# Mutating an antibody Fv against an EF-hand domain-containing protein

The target was an EF-hand domain-containing protein with this sequence: MAEQLTEEQITEYKEAFALFDKDDDGSIKTKELGTIMRSLGQNPTEADLKDMINEVDPDGNGTIDFSGFLIVMATKMKSTDSDEEIRDAFRVFDKAGDGFISTAKLRHVMTSLGEKLTDEEVDEMIREADMNGDGQVNYEAFAQMLTAK

The starting Fv, with its heavy and light chains each numbered sequentially, was: VH: DVQLQESGPSLVKPSQTLSLTCSVTGDSITSGLWSWIRKFPGNRLEYMGYVFETGSTYYNPSLKSRISITRDTSKNQYYLDLNSVTTEDTATYYCANGVGTYWGQGTLVTVSA VL: DIVLTQSPATLSVTPGNSVSLSCRASQSVDSQLHWYQQKSHESPRLLIKAADELASGIPSRFSGSGSGTDFTLSINSVETEDFGMYFCQQSFVKPITFGGGTKLEIK

All structures and binding effects described here were predicted by computation, and none was measured in the laboratory.

## 1. Heavy Tyr50→Lys

Heavy Tyr50→Lys, in CDR-H2, was strongly disfavored by the calculation relative to the starting design, which served as the first reference. The tyrosine had packed against target Glu15 and formed a hydrogen bond with it.

A lysine beside a glutamate might have been expected to form a salt bridge, but the variant could not be placed reliably on the target, so its contacts were unknown. One plausible reading was that the rigid ring supplied a packing surface and a well-positioned hydroxyl, which a flexible, charged chain could not replace. Heavy Tyr50 was kept.

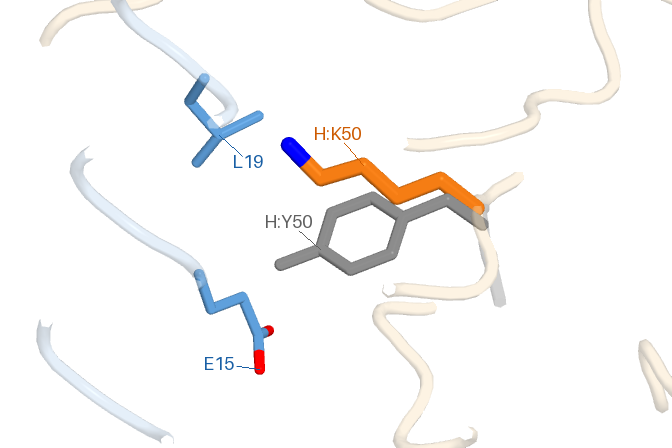
Heavy Tyr50→Lys laid onto the reference pose, with the old side chain in gray, the new one in orange, and target Glu15 and Leu19 in blue. Each close-up shows one of several predicted models, with close polar atoms joined by dashes; the text follows the consensus of the predictions, so the two can differ.

## 2. Heavy Gly32→Lys

Heavy Gly32→Lys, in CDR-H1, left predicted binding essentially unchanged. The glycine had only grazed target Asp24, whereas the lysine lay against that loop residue and formed a salt bridge with it. Heavy Val99, light Tyr36 and light Leu46 also picked up contacts with target Lys22. Meanwhile, heavy Phe52 lost its packing on target Ala18, and heavy Ser56 lost its hydrogen bond to target Glu15.

The gains and losses may have cancelled. Salt bridges can also be worth little, because both charges must shed some water to pair. The mutation was not carried forward.

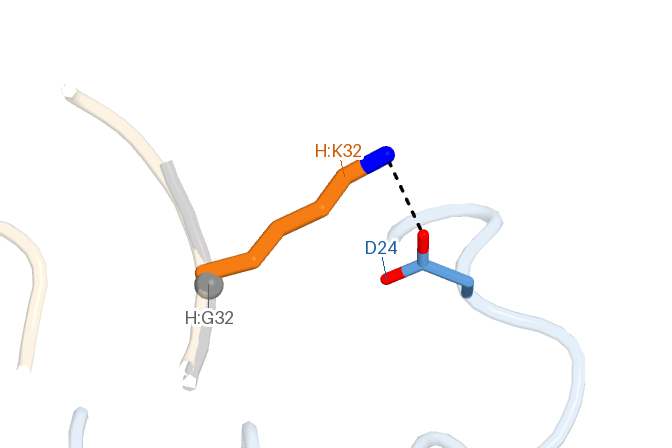
Heavy Gly32→Lys, shown with target Asp24.

## 3. Heavy Phe52→Arg

With heavy Phe52→Arg, in CDR-H2, the Fv was predicted to bind far more weakly. The phenylalanine had rested on Lys14, Glu15 and Ala18 of a target helix. Even charged residues have hydrocarbon stems, and together with an alanine these can make a good seat for an aromatic ring.

No dependable pose emerged for the variant. Arginine may have fitted that seat poorly while bringing positive charge close to target Lys14. The reference stayed as it was.

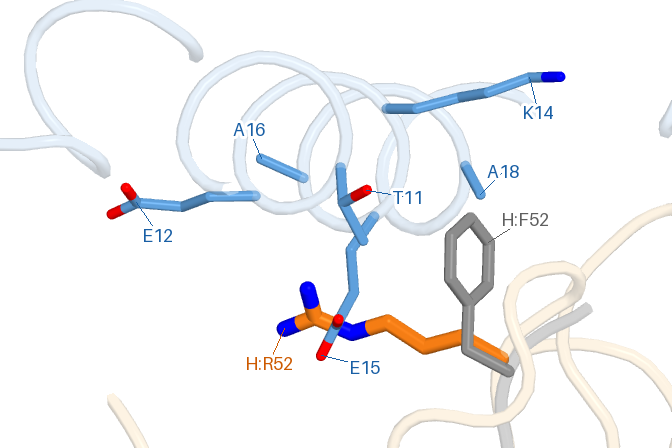
Heavy Phe52→Arg laid onto the reference pose, with target Thr11, Glu12, Lys14, Glu15, Ala16 and Ala18.

## 4. Heavy Thr101→Tyr

The calculation neither favored nor disfavored heavy Thr101→Tyr, in CDR-H3. The threonine had formed a hydrogen bond to the backbone of target Lys22. The longer tyrosine bonded to the backbone of target Leu19 instead and packed against Lys22.

The position evidently had room for a ring, but exchanging backbone partners seemed to be an even trade. The threonine was retained.

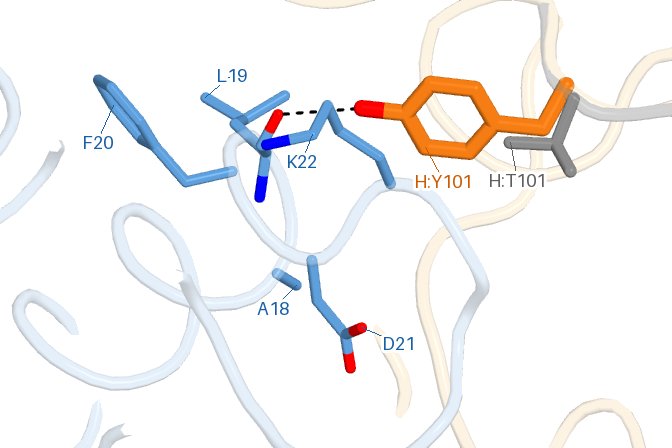
Heavy Thr101→Tyr, shown with target Ala18 through Lys22.

## 5. Heavy Tyr50→Met

Heavy Tyr50→Met gave a variant predicted to bind much more weakly than the reference. Methionine is fairly large and uncharged, but it has neither the flat ring nor the hydroxyl of the tyrosine that had engaged target Glu15.

As with lysine, the calculation found no trustworthy arrangement of the complex. This suggested that added charge was not the whole explanation for the earlier loss, and that hydrophobic bulk could not stand in for tyrosine. The mutation was dropped.

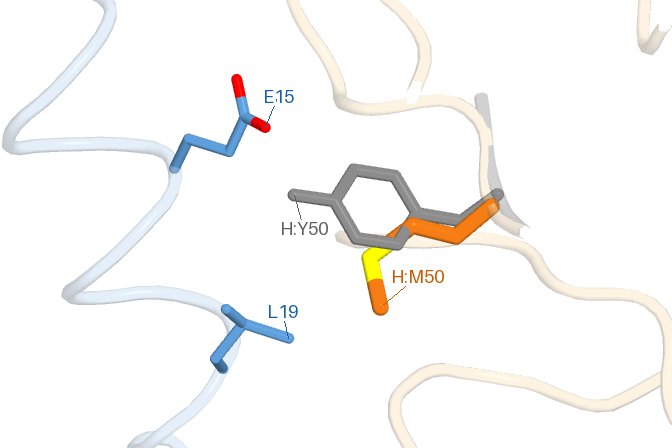
Heavy Tyr50→Met superimposed on the reference pose, with target Glu15 and Leu19.

## 6. Heavy Tyr50→Val

Heavy Tyr50→Val was heavily disfavored by the calculation. Short, branched and nonpolar, valine could not reproduce the hydrogen bond to target Glu15 and probably left a gap where the ring had packed, although the pose was too uncertain to confirm this.

Charged, flexible and compact replacements had all fared badly, so the simplest inference was that the site depended on the tyrosine itself. These variants did not separate the contribution of its ring from that of its hydroxyl. The starting design remained the reference.

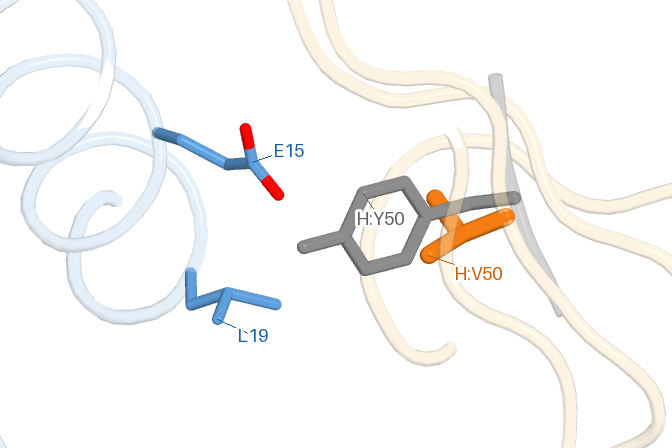
Heavy Tyr50→Val laid onto the reference pose, with target Glu15 and Leu19.

## 7. Light Ser91→Trp

The variant carrying light Ser91→Trp, in CDR-L3, was predicted to bind far more weakly. The serine had made no consistent contact with the target, and the tryptophan variant had no reliable pose, so contacts did not explain the result.

This position usually lies near the center of an antibody's binding site, close to where the chains meet. A bulky indole there may have crowded the target or displaced neighboring loops. The serine stayed.

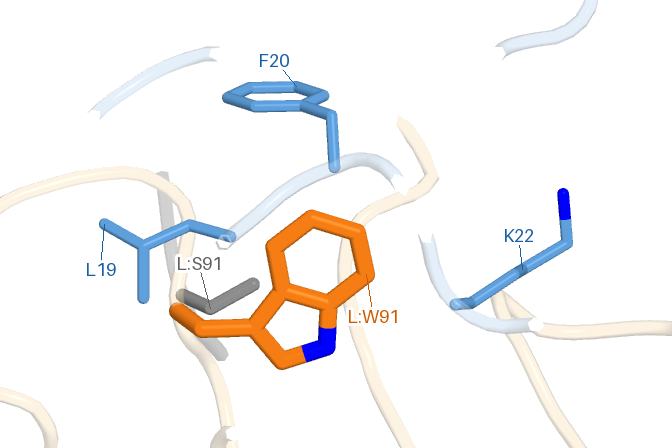
Light Ser91→Trp, shown with target Leu19, Phe20 and Lys22.

## 8. Light Ala50→His

Light Ala50→His, in CDR-L2, made no appreciable difference to predicted binding. The alanine had just brushed target Glu32. The histidine packed against target Lys22 and Glu32 and formed a hydrogen bond to the backbone of target Phe20. Elsewhere, light Ser31 gained a hydrogen bond to target Thr35, and light Tyr36 and Leu46 engaged target Lys22.

The richer set of contacts did not account for the flat outcome. Perhaps the cost of taking a polar ring out of water offset them. The mutation was not adopted.

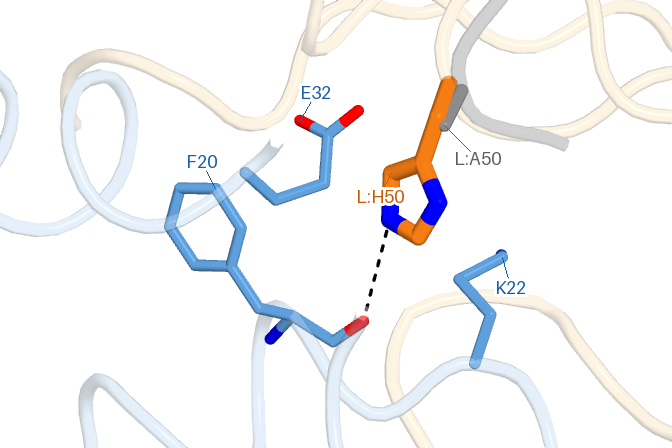
Light Ala50→His, shown with target Phe20, Lys22 and Glu32.

## 9. Light Lys49→Tyr

Light Lys49→Tyr, at the framework position just before CDR-L2, was favored by the calculation and became the new reference. The lysine had formed a salt bridge with target Asp23, but it had also lain against target Lys22, another positive residue. The tyrosine replaced the salt bridge with a hydrogen bond to Asp23 and packed across target Lys22, Asp23 and Lys29. A neutral ring probably suited this lysine-flanked patch better than a positive charge did.

Light Glu53 also ceased to sit close to the like-charged target Glu32, while heavy Ser56 lost its hydrogen bond to target Glu15. Heavy Val99, light Tyr36 and light Leu46 gained contacts with target Lys22, but these had appeared without net benefit in variant 2 and seemed unlikely to explain the gain alone.

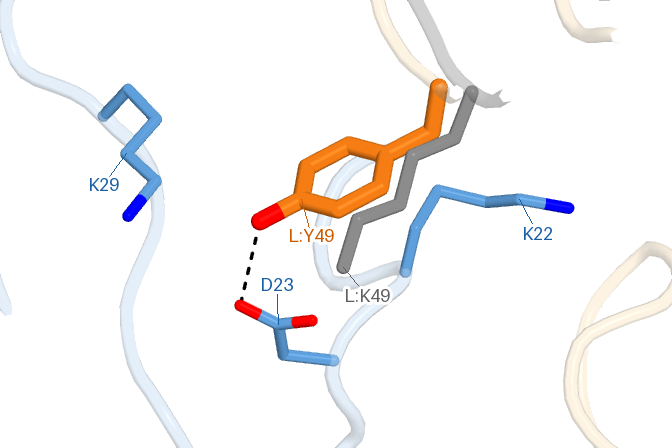
Light Lys49→Tyr, shown with target Lys22, Asp23 and Lys29.

## 10. Light Tyr49→Arg

Light Tyr49→Arg was predicted to make the Fv bind more weakly than the new reference. Arginine behaved much like the original lysine, packing on target Lys22 and forming a salt bridge with target Asp23, without the tyrosine's broader packing. Light Tyr36 and Leu46 lost hold of target Lys22, light Ala50 stopped packing on target Glu32, and light Glu53 again sat near that glutamate.

A hydrogen bond from light Asp30 to target Thr35 and a salt bridge from light Lys94 to target Glu15 appeared but did not compensate. With both positive residues trailing tyrosine, ring packing seemed more valuable here than charge pairing. Light Tyr49 was kept.

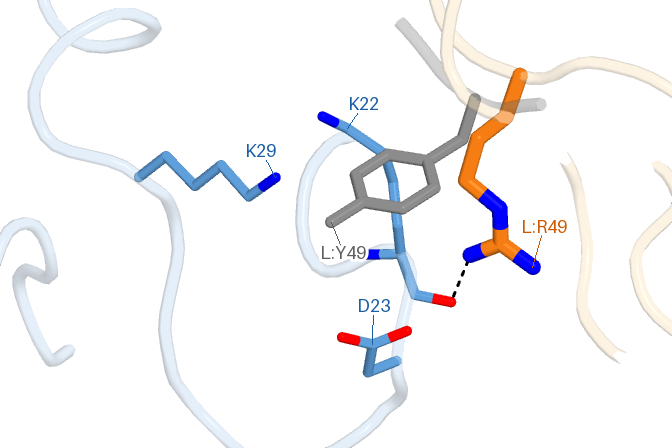
Light Tyr49→Arg, shown with target Lys22, Asp23 and Lys29.

## 11. Heavy Asp27→Gly

Predicted binding was about the same after heavy Asp27→Gly, in CDR-H1. The aspartate had been near target Asp24, a potentially repulsive pairing, and the glycine made no stable contact. In the other chain, light Gln32 gained a hydrogen bond to target Glu32 and lost its packing on target Thr35.

Water may already have screened the repulsion, or the flexibility of glycine may have offset any relief. The reference kept its aspartate.

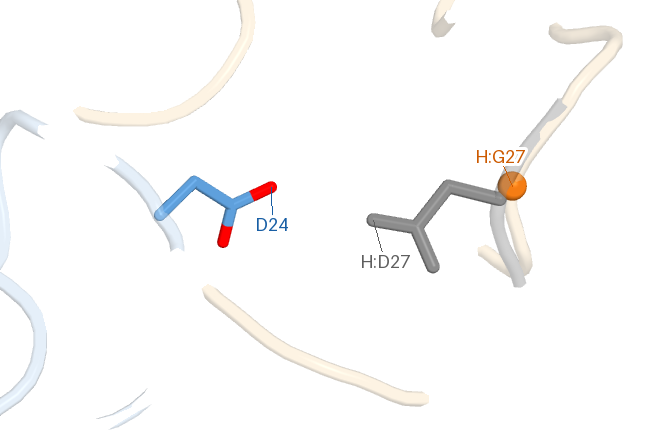
Heavy Asp27→Gly, shown with target Asp24.

## 12. Light Ser31→Leu

With light Ser31→Leu, in CDR-L1, the Fv was predicted to bind more tightly. The serine had made only glancing contact with target Thr35, whereas the leucine packed against target Lys31 on the same helix. Its neighbor, light Asp30, regained a hydrogen bond to Thr35.

Leucine probably helped by covering the hydrocarbon stem of the lysine, leaving the charged tip available to acidic residues in CDR-L2. This variant, carrying light Leu31 and Tyr49, became the reference.

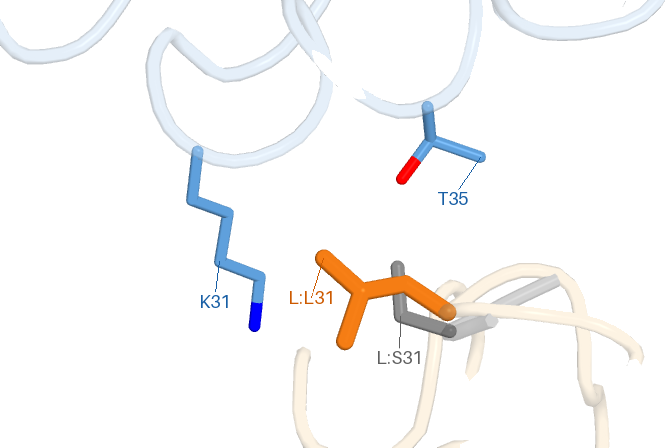
Light Ser31→Leu, shown with target Lys31 and Thr35.

## 13. Heavy Glu53→Gly

The calculation disfavored heavy Glu53→Gly, in CDR-H2. The glutamate had packed against target Lys14 and formed a salt bridge with it. Glycine preserved neither interaction, and new packing between heavy Thr101 and target Lys22 did not make up the difference.

Unlike the acid removed in variant 11, this one had an oppositely charged partner, which probably explained why its loss mattered. A looser loop may also have contributed. Heavy Glu53 was retained.

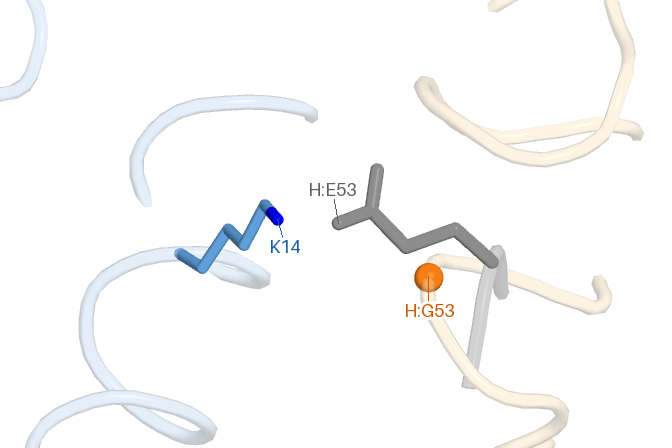
Heavy Glu53→Gly, shown with target Lys14.

## 14. Light Asp30→Glu

Light Asp30→Glu, in CDR-L1, yielded a variant predicted to bind more tightly. The aspartate had packed on target Thr35, hydrogen-bonded to it and formed a salt bridge with target Arg38. Glutamate preserved all of this and added packing against Arg38. Light Glu53 also gained a salt bridge with target Lys29.

The extra methylene group apparently let the side chain lie along the arginine without giving up the charge pairing. The mutation joined light Leu31 and Tyr49 in the reference.

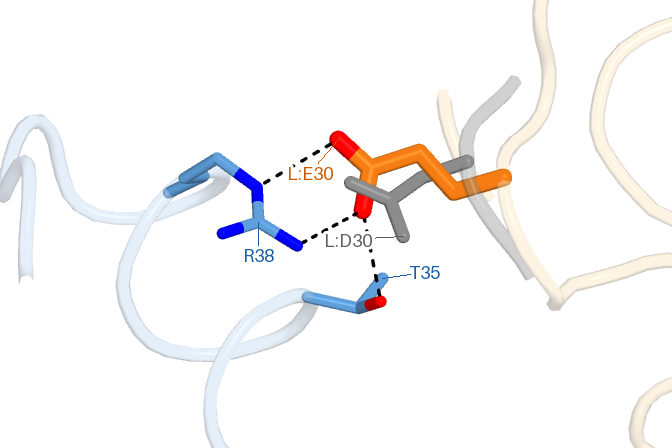
Light Asp30→Glu, shown with target Thr35 and Arg38.

## 15. Light Glu53→Trp

Light Glu53→Trp, in CDR-L2, was disfavored by the calculation. The glutamate had packed against target Lys29 and Lys31 and formed salt bridges with them. Tryptophan kept the packing but could not pair with the charges. Light Tyr49 gained a hydrogen bond to target Lys29, while the backbone of light Ala50 lost its bond to target Lys31.

Because the packing survived, the missing negative charge was the likeliest cause. A ring had helped at light position 49, where it replaced a positive charge among lysines, but here it replaced a complementary one. The glutamate stayed.

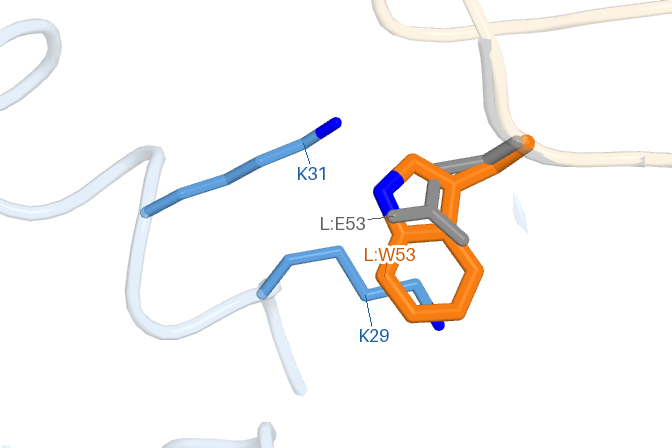
Light Glu53→Trp, shown with target Lys29 and Lys31.

## The resulting design

The best design carried light Asp30→Glu + Ser31→Leu + Lys49→Tyr, with the heavy chain unchanged. It was predicted to bind far more tightly than the starting Fv, and its interface was modelled with moderate confidence.

Its sequence was: VH: DVQLQESGPSLVKPSQTLSLTCSVTGDSITSGLWSWIRKFPGNRLEYMGYVFETGSTYYNPSLKSRISITRDTSKNQYYLDLNSVTTEDTATYYCANGVGTYWGQGTLVTVSA VL: DIVLTQSPATLSVTPGNSVSLSCRASQSVELQLHWYQQKSHESPRLLIYAADELASGIPSRFSGSGSGTDFTLSINSVETEDFGMYFCQQSFVKPITFGGGTKLEIK

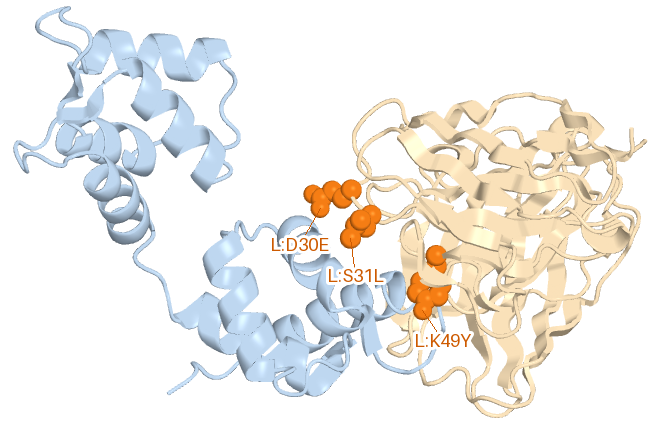
The whole final complex, with the target in pale blue, the Fv in pale orange and the side chains that differed from the start as orange spheres.

## What the predictions favored against this target

On the heavy chain, the predictions favored keeping the CDR-H2 residues that met the target helix bearing Lys14 and Glu15: Tyr50 for its ring and hydrogen bond, Phe52 for aromatic packing, and Glu53 for its salt bridge.

On the light chain, they favored side chains that addressed both the stems and the charged tips of the target's basic residues. Light Tyr49 spread across target Lys22, Asp23 and Lys29, and light Leu31 gave target Lys31 a nonpolar partner. Light Glu30 offered charge and reach toward target Arg38, while light Glu53 paired with target Lys29 and Lys31.

The calculation argued against nonaromatic replacements of the kinds tried at heavy positions 50 and 52, tryptophan at light position 91, positive charge at light position 49, and removal of Glu53 from either chain. Adding a salt bridge or removing a like charge near target Asp24 brought no predicted benefit, nor did larger side chains at heavy position 101 or light position 50. Overall, the predictions favored added packing against the target's lysines and arginine, with the acids paired to them and the heavy-chain aromatics left in place.